Side-chain substitutions in a minibinder designed against FRAS1-related extracellular matrix protein 2

Target sequence, from FRAS1-related extracellular matrix protein 2: MDASCFSLPSESTVFIPQSTYSIEEDIGELMIPVRRSGDVSQELMVICFTQHGTATGTIPTSVLSYSDYISRLEDHNSVLRFDKGETEKLCRVVVIDDSLYEQEETFNVTLSMPMGGRIGSEYPSTQITIVQDTDDRGILTSFSYLRKGC

Starting minibinder, a 70-residue helical design: DPRLRRAVERFVEDNRGLSDSEIDERADRYADIWAHFDERAKSESAERMKAERRARIRELIARIRAERAQ

Predicted starting complex, target first:
Amino acid sequence: MDASCFSLPSESTVFIPQSTYSIEEDIGELMIPVRRSGDVSQELMVICFTQHGTATGTIPTSVLSYSDYISRLEDHNSVLRFDKGETEKLCRVVVIDDSLYEQEETFNVTLSMPMGGRIGSEYPSTQITIVQDTDDRGILTSFSYLRKGC
Amino acid sequence: DPRLRRAVERFVEDNRGLSDSEIDERADRYADIWAHFDERAKSESAERMKAERRARIRELIARIRAERAQ
């Protein structure tokens, strides 16, 4: 068994397919694809959490009128669970539309603390930019779904 | 448990650049998170089992980190 194509599948790897996303405040719920490659024969769990930038987050039970999103904390409530054979989950973030005049604001969505695999280098984190006041649909609604064999 | 050991080895490697205080905080969080993933953690006895699991994960982290510092 000397050919690389005939070796065991690579370690289960979880990643975010884009390093940045642009959205409008009125998106409501941002859905970031989190994808899995390599060995999918067992379950994998990973934390998907938000990190503030110029945008500010809040927790569901503490409402500040000028928060930009509801935080996903780095804790057990932010787990994405991939069952055997699953290759994509959505990391969901509620975006608060307060309609105030604001500059572009940013935050990150980041993977950490995997169980059953590793976090891939492209990408362990993505930067979310909240853009102001356009009629354009800056909606993150399309998904790249790729299935590849050896 | 070899699956748990492999996961903790990954955690230690992913965090090998952290200071002692940073790793201590991260290890607490890691142990707390993964102690919650007992499917039966819905009762008072499950809370004790979760605490025991958390302690075992913390001990394993400390052991593996010490092994890799040698």

The site on the target comprised strand residues, including Met45, Ile47 and Val79, and loops bearing Glu11, Glu74 to His76, and Met113 to Arg118. It thus combined nonpolar surface with charged side chains, and the binder met it mainly through its first two helices. All structures and binding outcomes described here were predicted by computation, and none came from an assay. Each trial was built on and compared with the template, the best design up to that point.

Trial 1. The substitutions p.Arg3Glu and p.Ile33Leu altered both helices. Arg3, in helix 1, had hydrogen-bonded to target Gln42, while Ile33, in helix 2, had rested against target Ile47, Asp75 and His76. Our model suggested that the pair hindered recognition of the target. No reliable binding arrangement emerged, so either the charge reversal or the altered branching at position 33 could have been responsible.

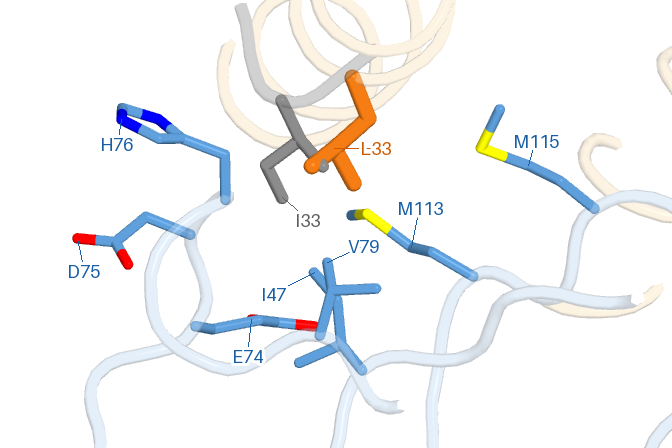
The p.Ile33Leu substitution near target Ile47, Asp75 and His76, with the old side chain gray, the new one orange and target residues blue. The close-ups each come from a single predicted structure, whose polar contacts are dashed; a bond that most other predictions lack is treated as absent in the text.

Trial 2. Here p.Arg3Pro was combined with p.Arg26Met. Arg3 had bonded to target Gln42, and Arg26, in helix 2, had formed a salt bridge with target Glu74. The pair seemed to diminish predicted affinity greatly, and the complex could not be modelled with confidence. Methionine is long but uncharged, so loss of the salt bridge was a plausible cause, although proline may also have contributed.

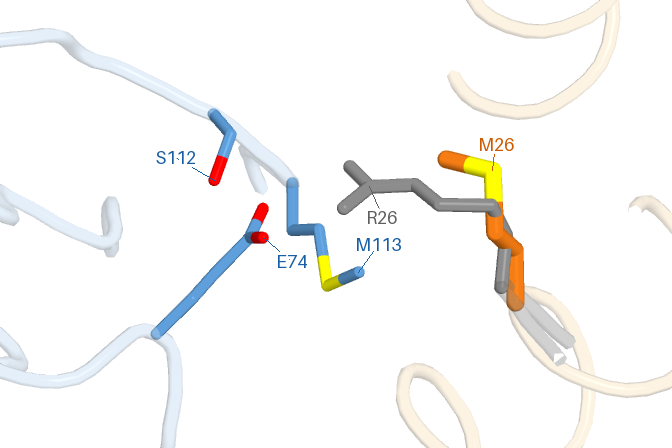
The p.Arg26Met substitution with target Glu74, Ser112 and Met113.

Trial 3. The substitutions p.Arg26Phe and p.Arg29Gln replaced two arginines that both paired with target Glu74; Arg29 also lay against target Met113. The predicted affinity they conferred trailed that of the template by a wide margin. The binder's placement became uncertain, perhaps because neither residue now offered the glutamate a positive charge.

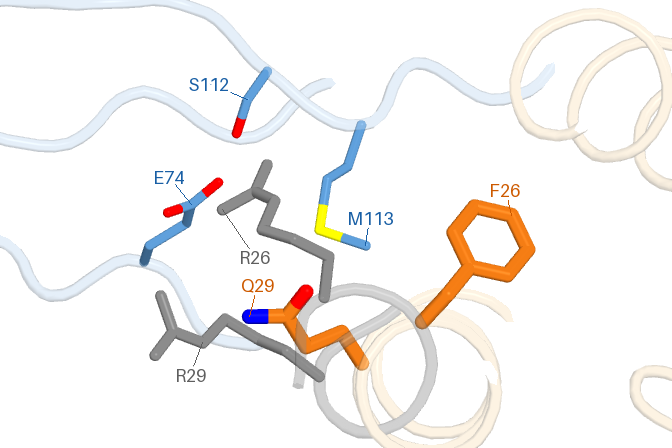
The p.Arg26Phe and p.Arg29Gln substitutions with target Glu74 and Met113.

Trial 4. This variant carried p.Leu4Phe and p.Arg26Thr. Leu4, in helix 1, had only grazed target Met115, whereas Arg26 had bridged to target Glu74. Our model suggested that the pair severely hindered recognition, and it yielded no dependable complex. Threonine lacks both the reach and the charge of arginine, and the recurring losses pointed toward position 26, though it had never been changed alone.

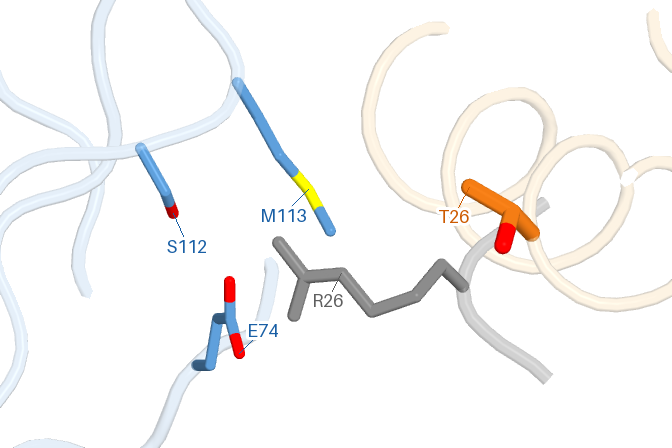
The p.Arg26Thr substitution beside target Glu74, Ser112 and Met113.

Trial 5. The substitutions were p.Arg3Leu, p.Arg29Ile and p.Ile33Val. Arg3 had contacted target Gln42, Arg29 target Glu74 and Met113, and Ile33 target Ile47, Asp75 and His76. Together they seemed to leave predicted affinity roughly intact, and the template was kept. Leu3 made no persistent contact, Ile29 retained the packing without the salt bridge, and Val33 touched the same residues as isoleucine. With Arg26 present, the charge at position 29 was apparently dispensable, and valine may have fitted because it shares isoleucine's β-branched shape.

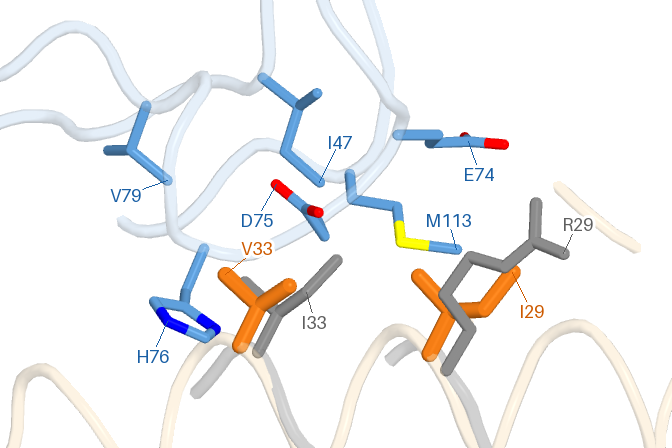
The p.Arg29Ile and p.Ile33Val substitutions among target Ile47, Glu74, His76 and Met113.

Trial 6. In helix 2, p.Tyr30Arg replaced a ring lying on target Met113, and p.Ile33Gln replaced the residue against target Ile47, Asp75 and His76. The predicted affinity fell far below that of the template, with no trustworthy geometry for the complex. Placing two strongly polar groups at largely nonpolar contacts probably carried a cost, since burial strips them of water.

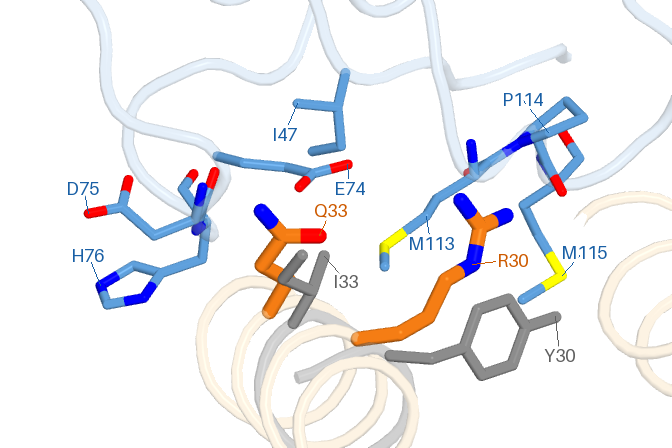
The p.Tyr30Arg and p.Ile33Gln substitutions, overlaid on the earlier design's pose, with target Ile47, His76 and Met113.

Trial 7. This trial joined p.Pro2Glu, p.Tyr30Phe and p.Ala46Pro. Tyr30 had lain on target Met113, while Pro2 in helix 1 and Ala46 in helix 4 had no lasting target contact. Our model suggested that the set enhanced recognition, and it became the template. Phe30 kept the Met113 contact, and the other two positions stayed clear of the target. A ring without a hydroxyl may suit methionine better, but effects of the other substitutions on the fold could not be excluded.

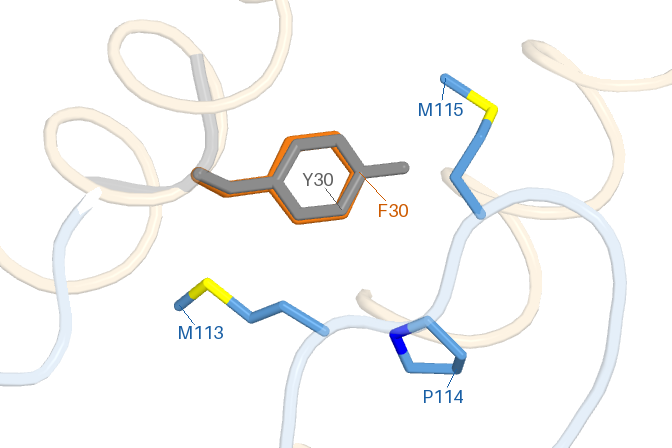
The p.Tyr30Phe substitution with target Met113, Pro114 and Met115.

Trial 8. The substitutions p.Arg3Glu, p.Ile33Arg and p.His36Asn were made together. Arg3 now brushed target Glu43, Met115 and Gly116; Ile33 held its usual contacts; and His36, in helix 2, leaned on target His76. The set seemed to diminish predicted affinity sharply, leaving the binding mode unresolved. A long, charged arginine was probably ill suited to the space beside target Ile47, and Glu3 may have been repelled by target Glu43.

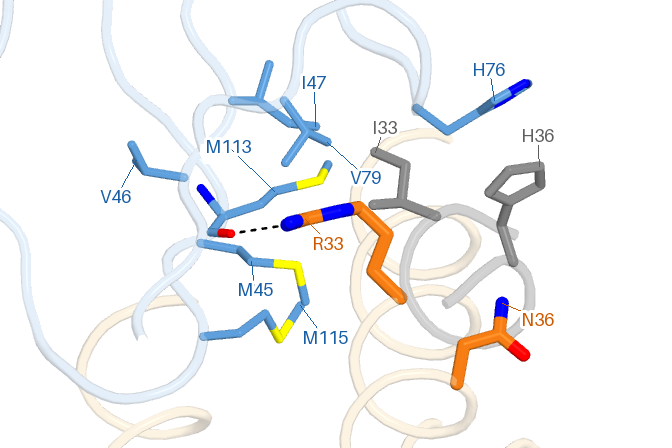
The p.Ile33Arg and p.His36Asn substitutions with target Met45, Ile47, His76 and Val79.

Trial 9. Here p.Arg10Lys accompanied p.Ile33Thr. Arg10, in helix 1, had formed a salt bridge with target Glu11 while lying against the like-charged target Arg118; Ile33 had touched target Ile47, Asp75 and His76. The predicted affinity conferred by the pair trailed that of the template. Lys10 kept only the Arg118 contact. Thr33 lost Asp75 but hydrogen-bonded to the His76 backbone, and binder Trp34 gained contact with target Val79. The new bond may not have repaid the loss of nonpolar surface at position 33.

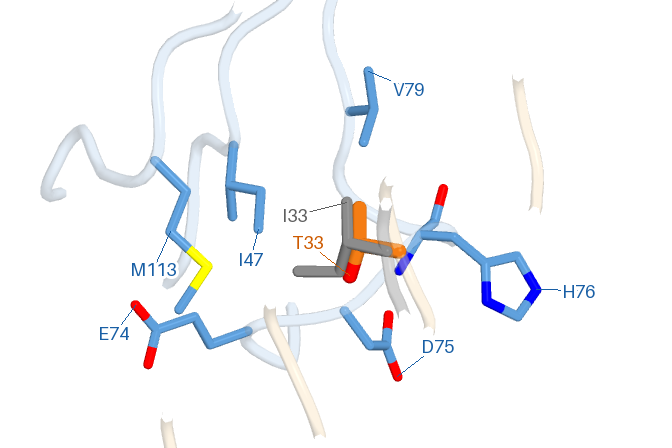
The p.Ile33Thr substitution with target Ile47, Asp75, His76 and Val79.

Trial 10. The substitutions p.Ile33Arg and p.His36Ser changed two residues that shared target His76, with Ile33 also reaching target Ile47 and Asp75. Our model suggested that they strongly hindered recognition, and no credible complex was obtained. As in trial 8, a charge at position 33 coincided with the loss of a ring at position 36, so their effects could not be separated.

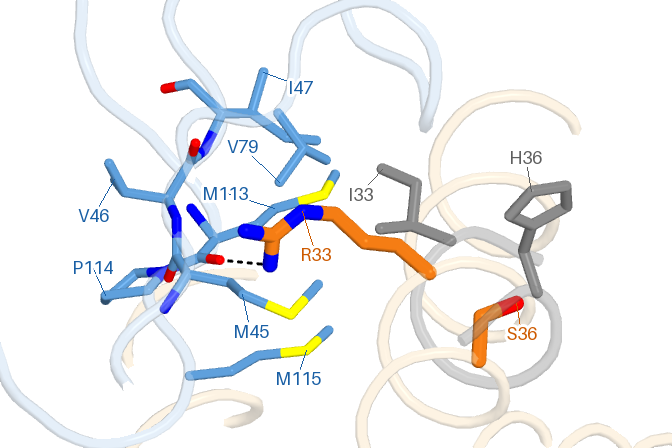
The p.Ile33Arg and p.His36Ser substitutions with target Met45, Ile47 and Val79.

Trial 11. This variant combined p.Arg3Met, p.Arg10Met and p.Asp32Pro. Arg3 had lightly touched target Glu43, Met115 and Gly116, Arg10 had engaged target Glu11 and Arg118, and Asp32 had no stable target contact. The set seemed to reduce predicted affinity greatly, and the binder's position was ill defined. Proline lacks a backbone amide hydrogen and may have distorted helix 2, which carried much of the interface.

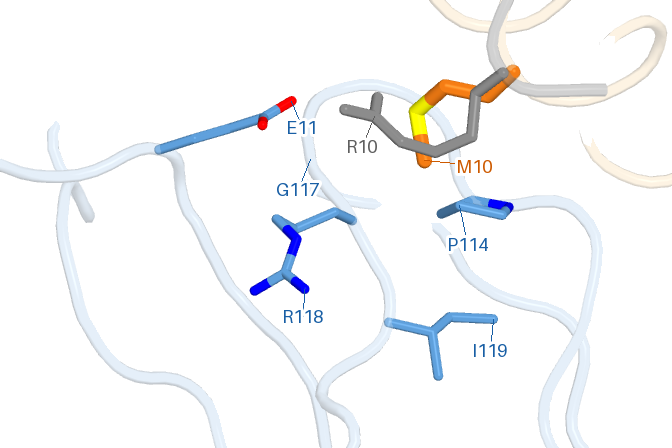
The p.Arg10Met substitution, overlaid on the earlier design's pose, with target Glu11 and Arg118.

Trial 12. The substitutions p.Ser19Pro and p.Glu39Pro fell in a loop and in helix 3, respectively. Neither original residue steadily touched the target in this template, although Glu39 had paired with target Arg81 in the starting design. The predicted affinity exceeded that of the template, and both were carried forward. Neither proline made a lasting contact, so the interface did not explain the gain; a stiffer backbone was one possibility.

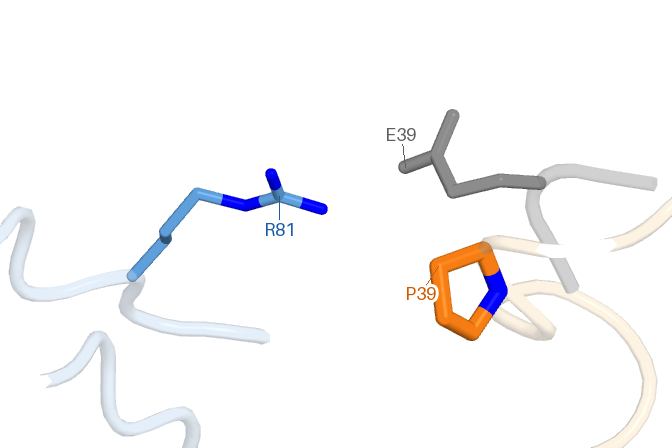
The p.Glu39Pro substitution with target Arg81.

Trial 13. Here p.Arg3Leu was paired with p.Phe30Lys. Arg3 now engaged target Glu43 through packing, a salt bridge and a backbone hydrogen bond, and Phe30 lay on target Met113. Our model suggested that the pair greatly hindered recognition, with no well-defined complex. Leu3 had been tolerated in trial 5, albeit in an earlier template, so suspicion fell mainly on exchanging a ring for a charge beside the methionine.

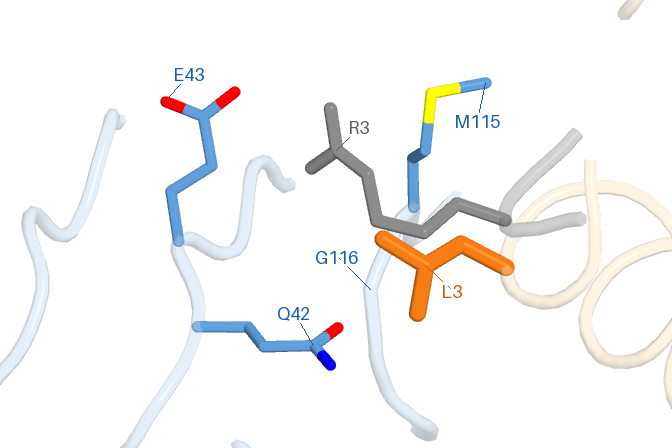
The p.Arg3Leu substitution with target Gln42, Glu43 and Met115.

Trial 14. The substitutions p.Arg3Ser, p.Arg10Lys and p.Arg26Gln replaced the arginines paired with target Glu43, Glu11 and Glu74, respectively. They seemed to diminish predicted affinity markedly, and no arrangement could be assigned with confidence. Disturbing three salt bridges at once obscured the cause, but the result was consistent with a need for charge at position 26.

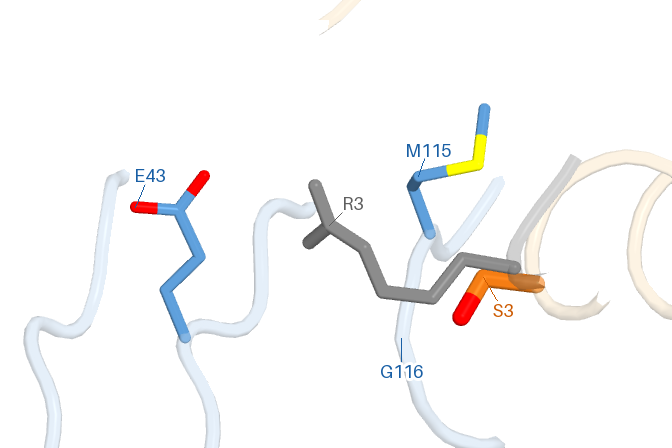
The p.Arg3Ser substitution with target Glu43, Met115 and Gly116.

Trial 15. In this variant, p.Phe30Tyr restored the hydroxyl to the ring on target Met113, and p.Ile33Leu reshaped the residue against target Ile47, Asp75 and His76. The predicted affinity trailed that of the template. Tyr30 kept its contact, while Leu33 traded Asp75 for Met113 and Met115. Binder Ala7 lost target Met115, and binder Trp34 lost both target Met45 and its hydrogen bond to the Met113 backbone. Leucine's different branching may have unsettled the surrounding fit.

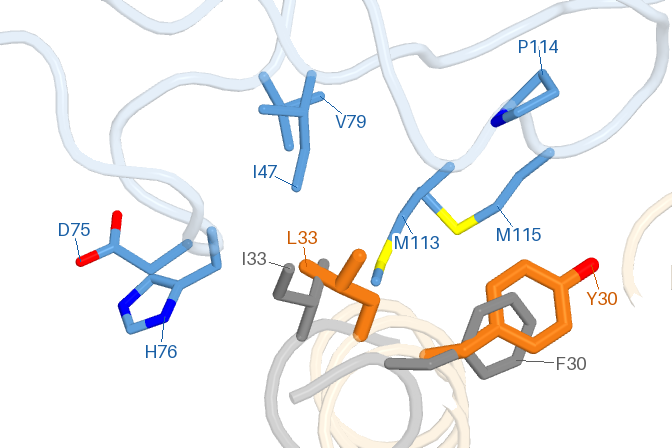
The p.Phe30Tyr and p.Ile33Leu substitutions with target Ile47, His76, Met113 and Met115.

Trial 16. The substitutions were p.Ala7Glu, p.Arg10Asp and p.His36Trp. Ala7, in helix 1, had touched target Met115, Arg10 had engaged target Glu11 and Arg118, and His36 had packed against and hydrogen-bonded to target His76. Our model suggested that the set hindered recognition. Trp36 preserved both interactions, and Glu7 kept Met115 while bonding to the target Gly116 backbone. Binder Asp14 gained a salt bridge to target Arg118 and binder Ile33 reached target Met113, but binder Arg3 lost its bond to the target Glu43 backbone. Asp10 sat close to Glu11, and this repulsion may have outweighed the gains.

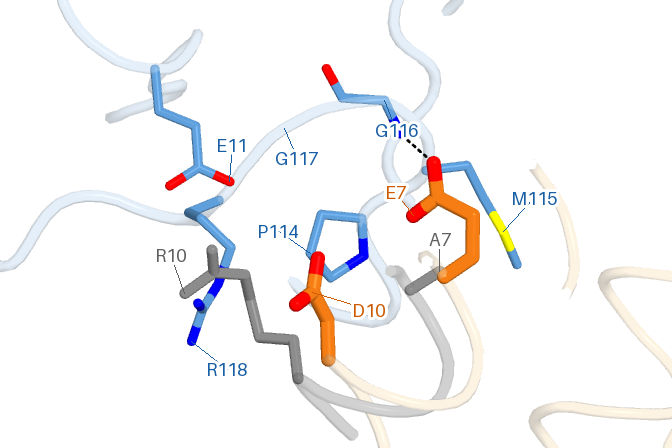
The p.Ala7Glu and p.Arg10Asp substitutions with target Glu11, Met115, Gly116 and Arg118.

Trial 17. Here p.Arg10Gln was combined with p.Glu44Met. Arg10 had bridged to target Glu11 and lain against target Arg118, whereas Glu44, in a loop, had no persistent target contact. The pair seemed to enhance predicted affinity and entered the template. Gln10 kept the Arg118 contact without the salt bridge, and Met44 did not steadily engage the target. A neutral, polar residue may suit a position between opposite charges, though its contribution was not isolated.

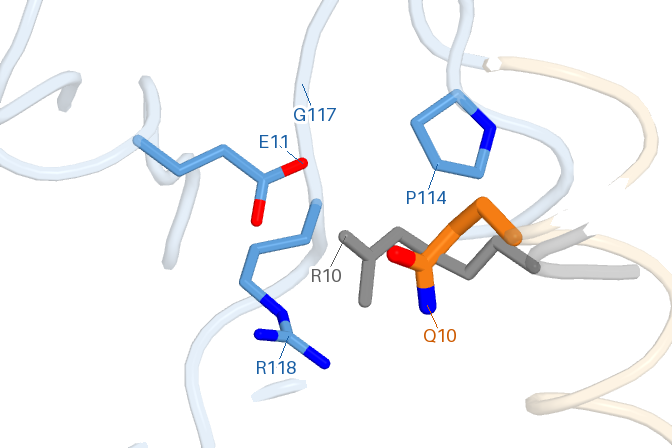
The p.Arg10Gln substitution with target Glu11 and Arg118.

Trial 18. The substitutions p.Trp34Val and p.His36Tyr both lay in helix 2. Trp34 had covered target Met45, Val79 and Met115, and His36 had packed against and bonded to target His76. The predicted affinity they conferred exceeded that of the template, and both were adopted. Val34 only skimmed Met115, Tyr36 lay on His76 without the hydrogen bond, and binder Phe30 gained contact with Met115. Removing the bulky indole may have let the helix settle differently, or tyrosine may have offered a better surface for His76.

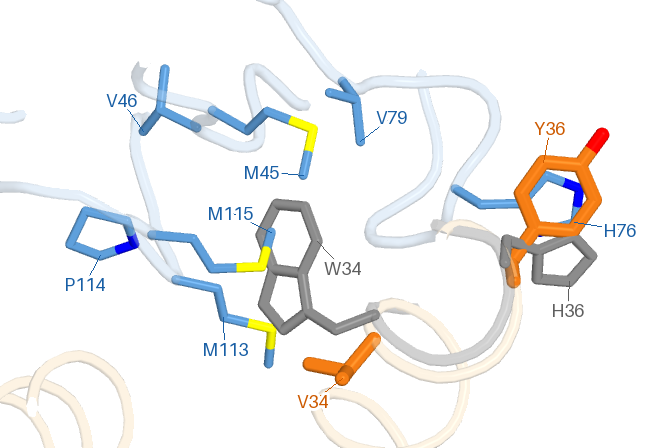
The p.Trp34Val and p.His36Tyr substitutions with target Met45, His76, Val79 and Met115.

Trial 19. This variant carried p.Asp14Glu and p.Arg26Tyr. Asp14, in helix 1, had grazed target Pro114, and Arg26 had bridged to target Glu74. Our model suggested that the pair severely hindered recognition, and the template was kept. Glu14 made no steady contact, and Tyr26 lay on target Met113 instead of pairing with Glu74. Binder Arg29 also lost its packing against Glu74, and binder Ala7 lost target Met115. The new ring contact apparently could not replace the salt bridge.

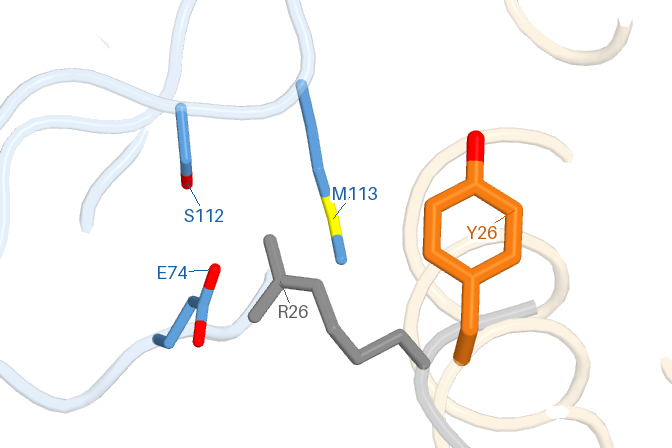
The p.Arg26Tyr substitution with target Glu74, Ser112 and Met113.

The best design was that of trial 18, with a confidently modelled interface and predicted binding far better than that of the start. It carried p.Pro2Glu, p.Ser19Pro, p.Tyr30Phe, p.Ala46Pro, p.Glu39Pro, p.Arg10Gln, p.Glu44Met, p.Trp34Val and p.His36Tyr.

Final sequence: DERLRRAVEQFVEDNRGLPDSEIDERADRFADIVAYFDPRAKSMSPERMKAERRARIRELIARIRAERAQ

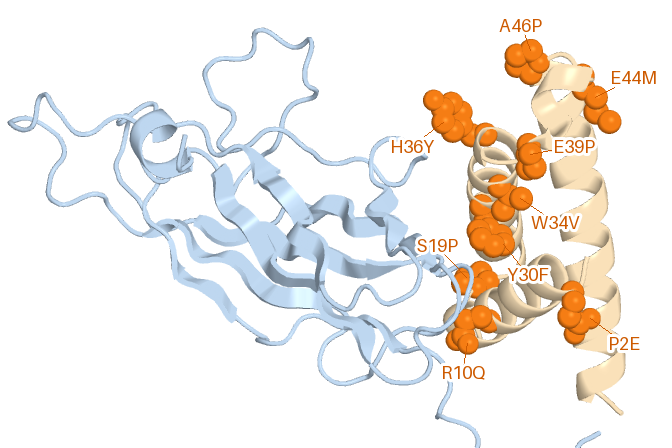
The final complex, with the target pale blue, the binder pale orange and side chains differing from the start as orange spheres.

The predictions favored an interface carried chiefly by helix 2. They favored arginine at position 26 for target Glu74, since every variant lacking it fared far worse, though always with other substitutions. Arg29 supported this pairing but could give way to isoleucine. Position 33 suited a nonpolar, β-branched residue against target Ile47, Asp75 and His76. Aromatic rings completed the surface: Phe30 on target Met113 and Met115, Tyr36 on target His76, and the untested Phe37 on target Met45, His76 and Val79. Position 34 did not need a large side chain.

In helix 1, the favored design placed binder Gln10 against target Arg118, Ala7 against target Met115, Arg6 in a salt bridge with target Glu11, and Arg3 at the target Glu43 backbone. The predictions disfavored variants with positive charge at position 30; polar residues, charge or leucine at 33; acidic residues at 3 or 10; and proline within helix 2.